The target was a RelE/StbE-family mRNA interferase toxin from a type II toxin-antitoxin system of Chloroflexota, possibly a single domain of the protein.

Target sequence: MPHRIEISPSAGKDLKRLPLQVCERLEADILALADDPYPKGVHKIQGTQRAYRIRIGSYRIVYEVYKEQQVVVILRVARRSKSTYKGI

Starting antibody Fv: VH: QVQLVQSGAEVKKPGASVKVSCKASGYISRLTYFQWVRQAPGQGLEWMGEILFASGRTEYTENFKDRVTMTRDTSTSTVYMELSSLRSEDTAVYYCARVAPWTRSGTLEIVWGQGTLVTVSS VL: DIQMTQSPSSLSASVGDRVTITCGASENIGFLLNWYQQKPGKAPKLLIYGADYLYDGVPSRFSGSGSGTDFTLTISSLQPEDFATYYCQNTFSRPFTFGQGTKVEIK

A model of the two together, with the target as the first chain:
Amino acid sequence: MPHRIEISPSAGKDLKRLPLQVCERLEADILALADDPYPKGVHKIQGTQRAYRIRIGSYRIVYEVYKEQQVVVILRVARRSKSTYKGI
Amino acid sequence: QVQLVQSGAEVKKPGASVKVSCKASGYISRLTYFQWVRQAPGQGLEWMGEILFASGRTEYTENFKDRVTMTRDTSTSTVYMELSSLRSEDTAVYYCARVAPWTRSGTLEIVWGQGTLVTVSS
Amino acid sequence: DIQMTQSPSSLSASVGDRVTITCGASENIGFLLNWYQQKPGKAPKLLIYGADYLYDGVPSRFSGSGSGTDFTLTISSLQPEDFATYYCQNTFSRPFTFGQGTKVEIK
Repeated sequence: MPHRIEISPSAGKDLKRLPLQVCERLEADILALADDPYPKGVHKIQGTQRAYRIRIGSYRIVYEVYKEQQVVVILRVARRSKSTYKGI
Repeated sequence: QVQLVQSGAEVKKPGASVKVSCKASGYISRLTYFQWVRQAPGQGLEWMGEILFASGRTEYTENFKDRVTMTRDTSTSTVYMELSSLRSEDTAVYYCARVAPWTRSGTLEIVWGQGTLVTVSS
Repeated sequence: DIQMTQSPSSLSASVGDRVTITCGASENIGFLLNWYQQKPGKAPKLLIYGADYLYDGVPSRFSGSGSGTDFTLTISSLQPEDFATYYCQNTFSRPFTFGQGTKVEIK
């Protein structure tokens, strides 16, 4: 039974700023979380009960998983920063 | 603008089945659900279930699961709700609703069909 | 199933009045709650989603608040077109149950 995907208002605004082709690709990857909310490469966010993040290309997606309710709530969609690697 | 157009009113006898269609115009994302909600005369809204358009996977309210079937046809952008073993208490307006958790504009979209009156009488 | 209980079941008010409608959930649903307006013979119309986000095109006199189990819809200054029935809906957990409705009538 797949999880339902909910997009928070803040994540919706994040997605609105993105080019159409990026949104189309992210849509497919977000839908894949419906079938498997814990894909390889997922990181649980420390200090939270149910928040996770994944990398999809140049983007990081932050989401919560409510296992019993079978819902994934997308909280943020942000371009990944690489600035910490440049100074080192 | 997305629009939902439902099939016309129906009159059925107890024990029969009814199949209501709901045709969507415009783009349907992979995250789009179609939900069915009914409203008996003078009563509130009752959620019946939903179908994920991309996969055809369904979830039904327990009270309906033995009698309801929701399907979709991707080639015509149409969803269907079939309710069997009709009783007089199934007389209601049946609504479809398209729920996209976000659209190409990046926001939630909920669009309702016009409703389909189903009357069950002897 | 999550039960949604609205209060009051009906109310009478005059144009210009501030109207509040409450919705209680039988379980914690976080912020995942919608408010709808319905006029006789018409489909419901979304007003508020995610407990307090105003849906596009809805007048700013409508506002929502609350989280967890207690939610409120407020109409700051009632207009003639606001006489309708209002429903809350749980959107957290299936089935996505509605409250029983609150009918707002002309006094």

The site comprised a strand (R4 to I7), an adjoining helical surface including L15, E27, I30 and L31, and a patch around Y66 and Q69. Target residues carry no prefix, while H: and L: mark the antibody's heavy and light chains, each numbered sequentially. All structures and binding changes were computed, not measured. Each variant was built on and compared with the incumbent, the best design so far.

The variant combining H:L52→Y, H:G106→H and L:F92→S was predicted to be affinity-reducing. In the starting design, L:F92 of CDR-L3 lay against Y66 and Q69 and made a backbone hydrogen bond to R4, while the other two positions only grazed the target. The variant could not be placed reliably, so the cause remained uncertain.

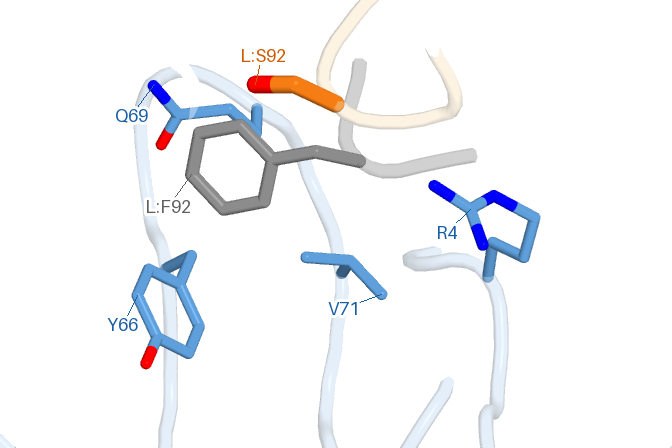
L:F92→S near target R4, Y66, Q69 and V71, with the old side chain gray, the new one orange and target residues blue. Each close-up shows one of several predicted models, with close polar atoms joined by dashes; the text counts only contacts that most of the models share.

H:L31→N with H:W102→I was predicted to be strongly favorable for binding and became the incumbent. In CDR-H3, the tryptophan had contacted I7, L15, C23 and E27; isoleucine kept I7 and E27 and reached I30 and L31. In CDR-H1, the asparagine retained only target L31. The smaller side chains may have let the antibody settle more closely, since new contacts appeared with I5, E6 and L75.

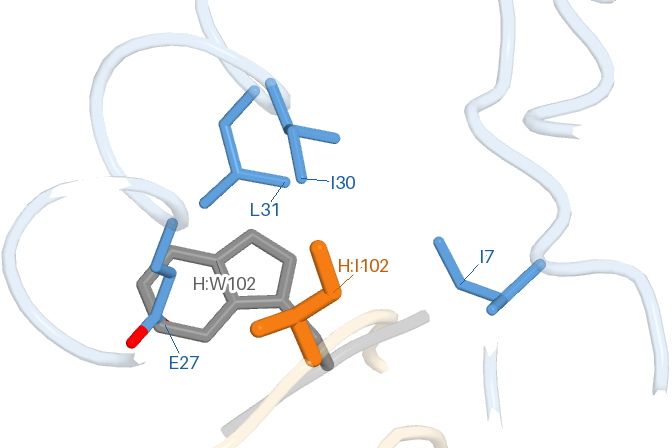
H:W102→I, with the old binder overlaid on the new pose, near target I7, E27, I30 and L31.

The H:R30→Y, H:T58→S, H:T107→S variant showed poorer predicted binding. Tyrosine in CDR-H1 met L31 but gave up the arginine's salt bridge to D35, a plausible cost. H:S107 lost the threonine's contact with G12, and H:S58 only brushed M1.

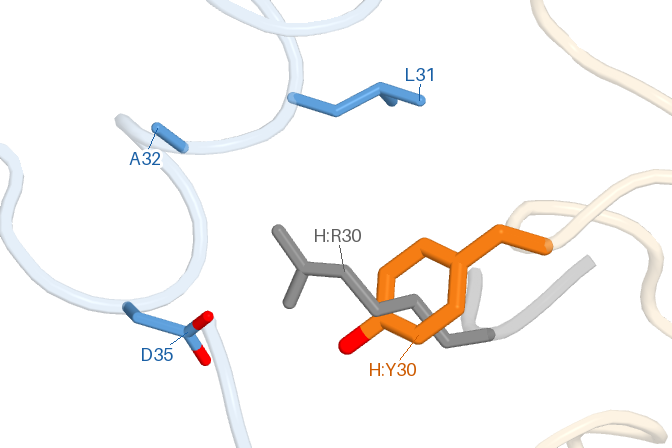
H:R30→Y near target L31, A32 and D35.

H:T58→I, L:F31→Q and L:F96→D were together classed as affinity-reducing by the model. L:F31 of CDR-L1 had covered S8, P9, V73 and L75, and L:F96 of CDR-L3 had rested against R4. Neither polar replacement held a contact, even though aspartate could in principle pair with arginine. Lost nonpolar surface was the likely cause, as H:58 stayed off the target.

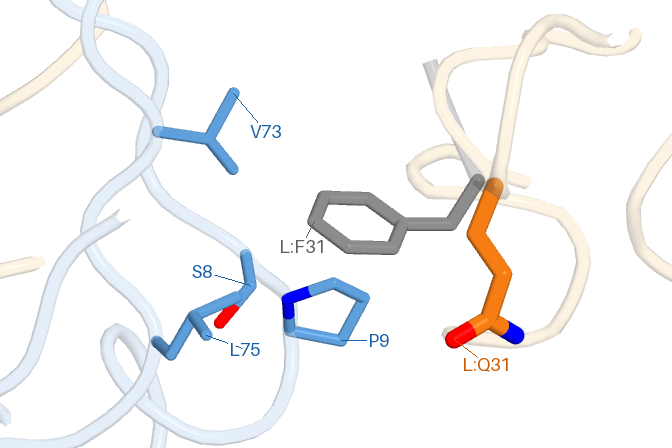
L:F31→Q near target S8, P9, V73 and L75.

H:R30→L with H:P101→L was predicted to be strongly unfavorable for binding. H:L101 in CDR-H3 added I7 to the proline's contact with I5, but neighboring H:I102 lost I7 and I30. H:L30 gave up the D35 salt bridge and found no new partner. These losses apparently outweighed the gain.

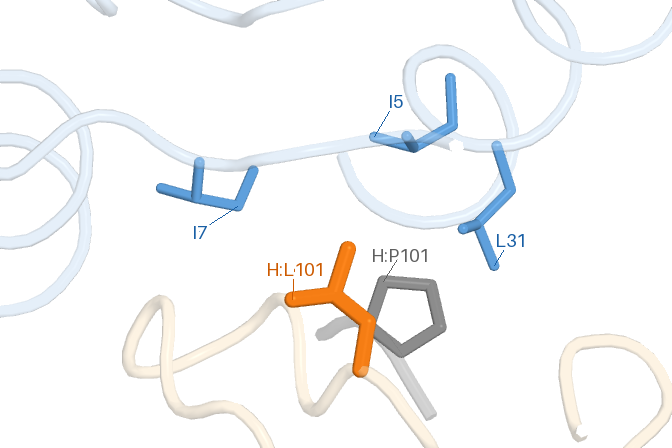
H:P101→L near target I5, I7 and L31.

The H:N31→L, H:Y33→K, H:I102→F variant showed much poorer predicted binding. H:L31 added I5 and E27, and H:F102 traded L31 for L15. In CDR-H1, lysine replaced a ring lying against R4 with a positive charge beside it. Repulsion was a likely contributor, though not isolated.

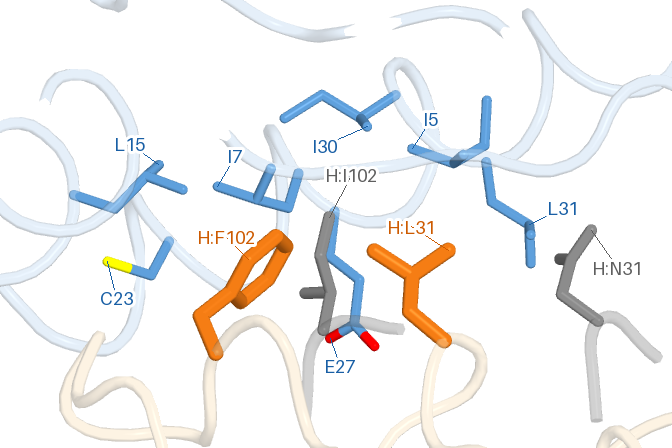
H:I102→F and H:N31→L near target I5, I7, L15, C23, E27, I30 and L31.

The combination of H:T58→R, H:I102→N and L:L32→K was predicted to be strongly affinity-reducing. Asparagine lost all the isoleucine's contacts on the largely hydrophobic surface between strand and helix, and L:F31 left S8 and P9. H:R58 engaged nothing. New salt bridges, from L:K32 of CDR-L1 to E6 and from H:E50 to R4, apparently could not compensate.

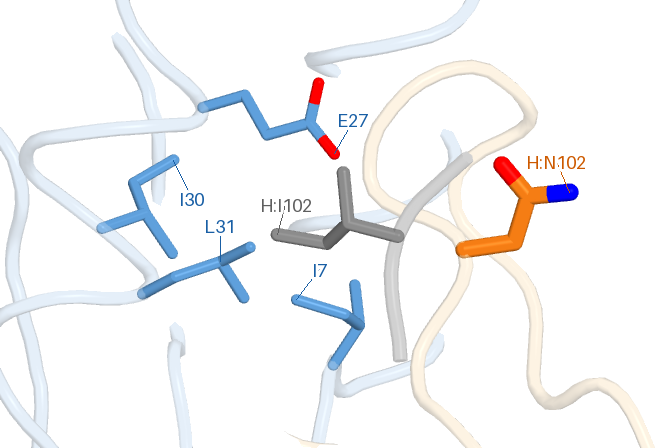
H:I102→N near target I7, E27, I30 and L31.

H:N31→L, H:P101→L and L:F96→L were together favorable for predicted binding and were carried forward. H:L31 spread from target L31 to I5, E27 and I30, H:L101 spanned I5 and I7, and L:L96 still met R4. H:Y33 gained a hydrogen bond to the I5 backbone, and H:E50 a salt bridge to R4. Both heavy-chain changes had appeared in poorer variants, suggesting that their value depended on the accompanying changes.

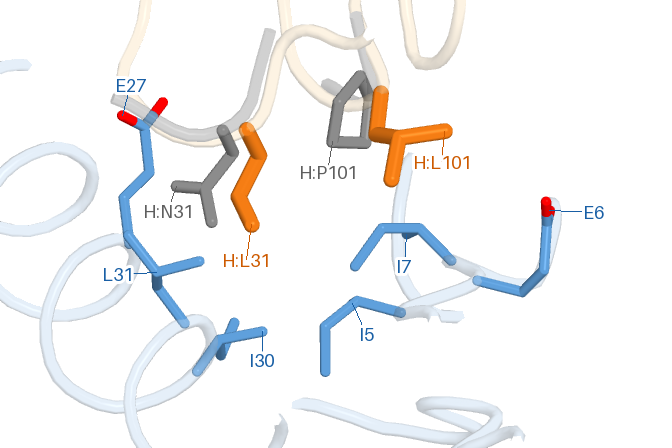
H:N31→L and H:P101→L, with the old binder overlaid on the new pose, near target I5, E6, I7, E27, I30 and L31.

The H:Y27→N, H:T107→A variant showed essentially unchanged predicted binding and was not retained. These CDR-H1 and CDR-H3 residues had only skimmed E24 and G12, respectively, so little was probably at stake when both contacts disappeared.

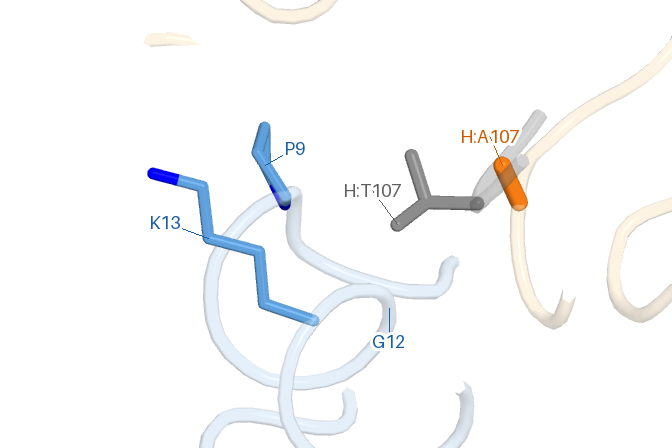
H:T107→A near target P9, G12 and K13.

H:Y33→P, H:E50→I and L:L96→S were jointly classed as strongly affinity-reducing by the model. All three original residues had engaged R4, with H:E50 of CDR-H2 supplying the countercharge and H:Y33 also bonding to the I5 backbone. No reliable complex was obtained, so the dismantling of this cluster was only a probable explanation.

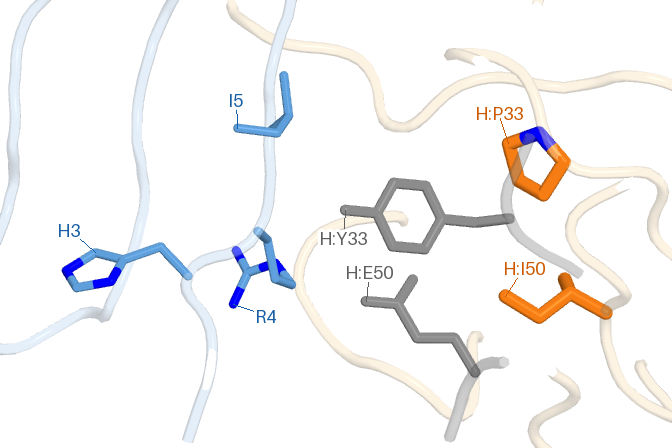
H:Y33→P and H:E50→I near target residues H3, R4 and I5.

H:Y33→K with H:A54→H was predicted to be strongly unfavorable for binding. Lysine formed a salt bridge with E6 but again put a positive charge near R4, and both the hydrogen bond to I5 and the H:E50 salt bridge were lost. The histidine in CDR-H2 made no lasting contact, which pointed to the lysine as the likelier cause.

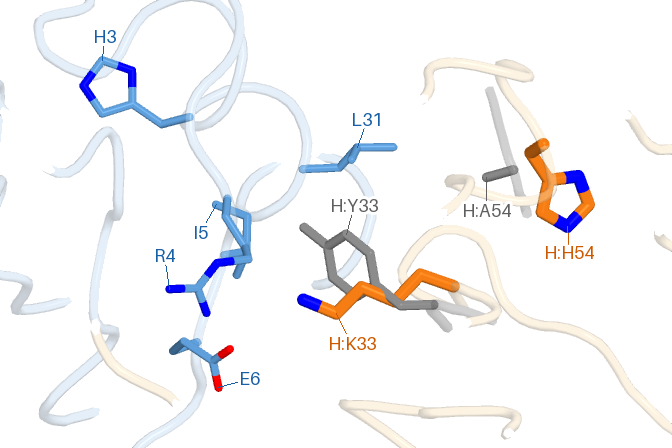
H:Y33→K and H:A54→H near target residues H3, R4, I5, E6 and L31.

The H:S29→D, L:Y53→F variant showed about the same predicted binding, and the incumbent stood. Phenylalanine in CDR-L2 preserved the contacts with P9 and K13, suggesting that the hydroxyl was dispensable. Aspartate in CDR-H1 sat near the like-charged E27, which the serine had only grazed, without an evident net penalty.

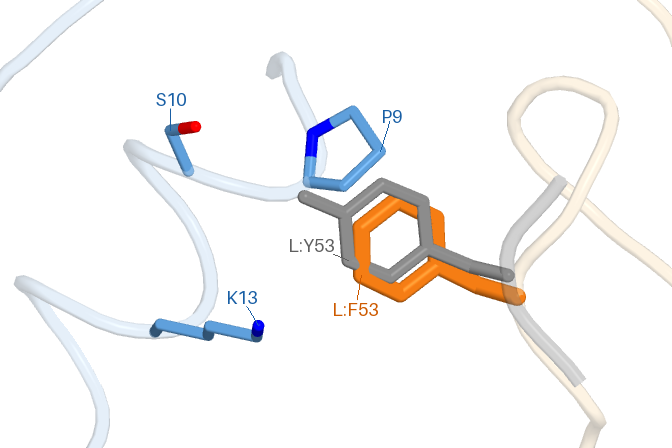
L:Y53→F near target P9, S10 and K13.

The combination of H:R30→L, L:G30→I and L:R94→L was predicted to be affinity-enhancing and became the incumbent. By this stage H:R30 lay against E27 and A28 and bonded to the E24 backbone, with no D35 salt bridge to lose. Leucine kept E27 and A28 and made a backbone hydrogen bond to E27. L:I30 in CDR-L1 reached Y66, which glycine had not, and L:L94 in CDR-L3 stayed against R4 without the like charge. Any of these could have contributed.

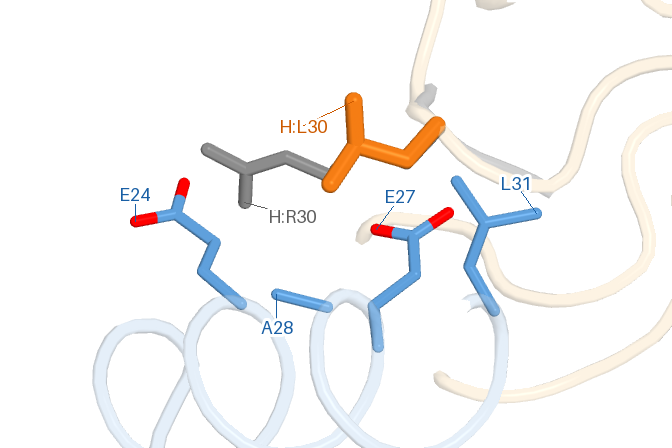
H:R30→L near target E24, E27, A28 and L31.

H:L52→Y with L:I30→M was unfavorable for predicted binding. Methionine kept Y66, while the tyrosine in CDR-H2 only brushed R4 and I5. H:Y33 switched its hydrogen bond from the I5 backbone to R4, and H:I102 lost I7, suggesting that the larger ring disturbed the central contacts.

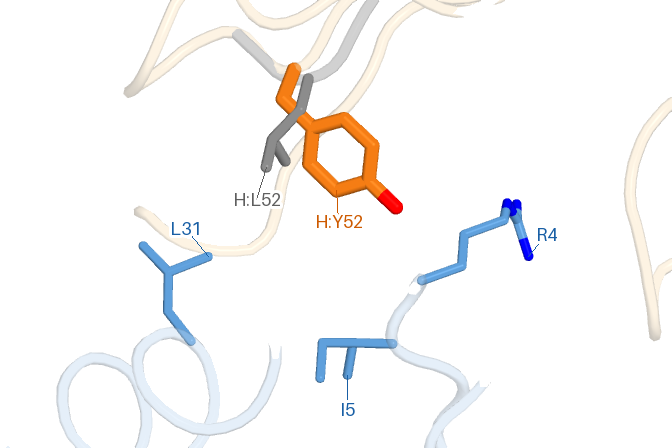
H:L52→Y near target R4, I5 and L31.

The H:S29→L, H:Y33→L, H:L52→N variant showed poorer predicted binding. H:L29 could not keep the hydrogen bond that serine now made to E27, and H:L33 held neither R4 nor I5. H:L31 and H:I102 also slipped off the strand, while H:52 remained marginal. Hydrophobicity alone did not appear sufficient at H:33.

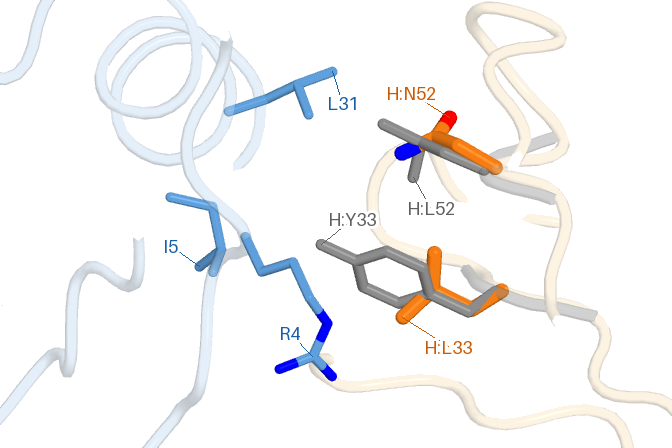
H:Y33→L and H:L52→N near target R4, I5 and L31.

H:L31→Y, H:Y33→F and L:L96→N were together predicted to be affinity-reducing. Phenylalanine kept R4 but lacked the hydroxyl for bonding to I5. H:Y31 took over that bond yet lost E27 and I30, and the hydrogen bonds from H:29 to H:31 with E27 all disappeared. With L:96 marginal before and after, a loosened hold on the helix seemed the likelier cause.

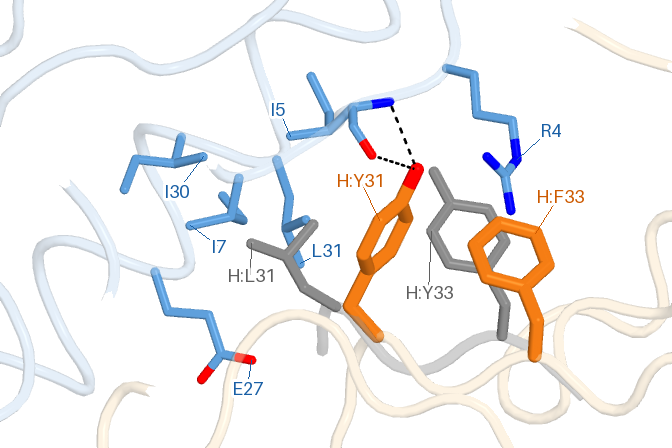
H:L31→Y and H:Y33→F near target R4, I5, I7, E27, I30 and L31.

H:L30→I, L:F31→L and L:Y53→R were jointly unfavorable for predicted binding. The β-branched isoleucine shifted from E27 toward L31, and the backbone hydrogen bonds to E27 were lost. L:L31 failed to hold S8 and P9, and L:R53 kept P9 but not the like-charged K13. Both chains thus lost contacts, and the cost could not be apportioned.

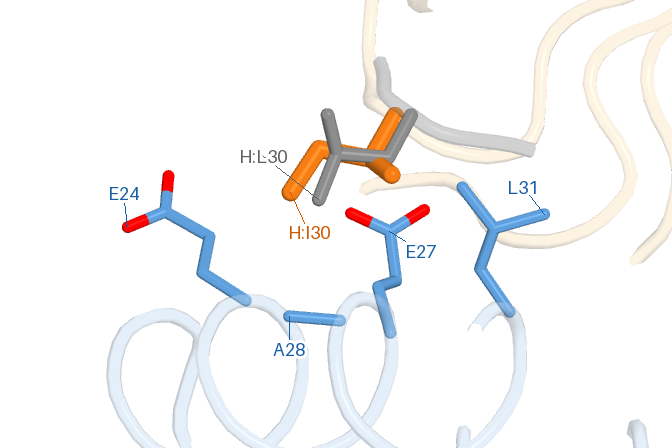
H:L30→I near target E24, E27, A28 and L31.

The H:S29→G, H:I102→L, L:L94→Y variant showed essentially unchanged predicted binding and was not adopted. Leucine reproduced the isoleucine's contacts with I7, L15 and E27, and tyrosine still lay against R4. Glycine gave up the serine's hydrogen bond to E27, which was either minor or offset.

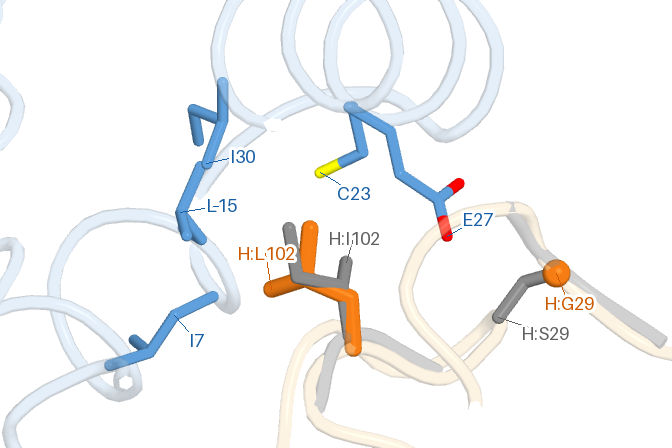
H:I102→L and H:S29→G near target I7, L15, C23, E27 and I30.

The best design overall carried H:R30→L, H:P101→L, H:W102→I, L:G30→I, L:R94→L and L:F96→L, with H:31 restored to its original leucine. Its interface was modelled with confidence, and its predicted binding was far better than that of the starting design.

Final sequence: VH: QVQLVQSGAEVKKPGASVKVSCKASGYISLLTYFQWVRQAPGQGLEWMGEILFASGRTEYTENFKDRVTMTRDTSTSTVYMELSSLRSEDTAVYYCARVALITRSGTLEIVWGQGTLVTVSS VL: DIQMTQSPSSLSASVGDRVTITCGASENIIFLLNWYQQKPGKAPKLLIYGADYLYDGVPSRFSGSGSGTDFTLTISSLQPEDFATYYCQNTFSLPLTFGQGTKVEIK

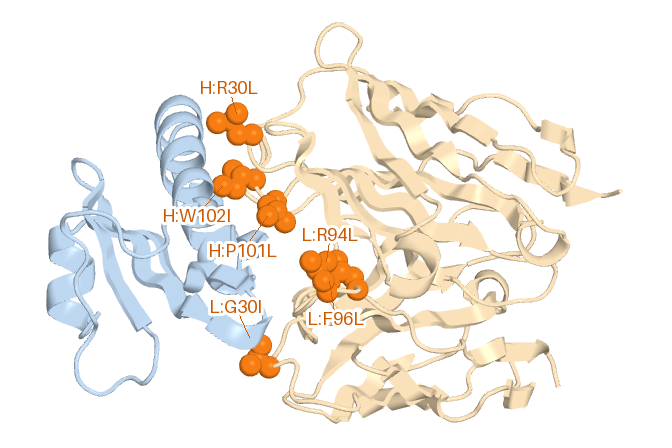
The final complex, with the target pale blue, the binder pale orange and side chains that differ from the start shown as orange spheres.

With the caveat that no change was tested alone, the predictions favored medium-sized aliphatic side chains on the surface formed by I5, I7, L15, I30 and L31: leucine at H:31 and H:101, and isoleucine or leucine at H:102. Beside these, leucine at H:30 accompanied backbone hydrogen bonding to E27. Around R4, they favored tyrosine at H:33, which also bonded to the I5 backbone, a countercharge at H:E50, and uncharged, hydrophobic side chains at L:94 and L:96. Elsewhere on the light chain, they favored aromatic rings at L:31 and L:53 against P9, and L:I30 and L:F92 against Y66.

The predictions argued against positive charge beside R4, polar replacements at H:102 or L:31, and tyrosine at H:31 or H:52. Salt bridges to E6 did not rescue variants that lost central contacts, whereas the peripheral positions H:27, H:29 and H:107 appeared comparatively tolerant.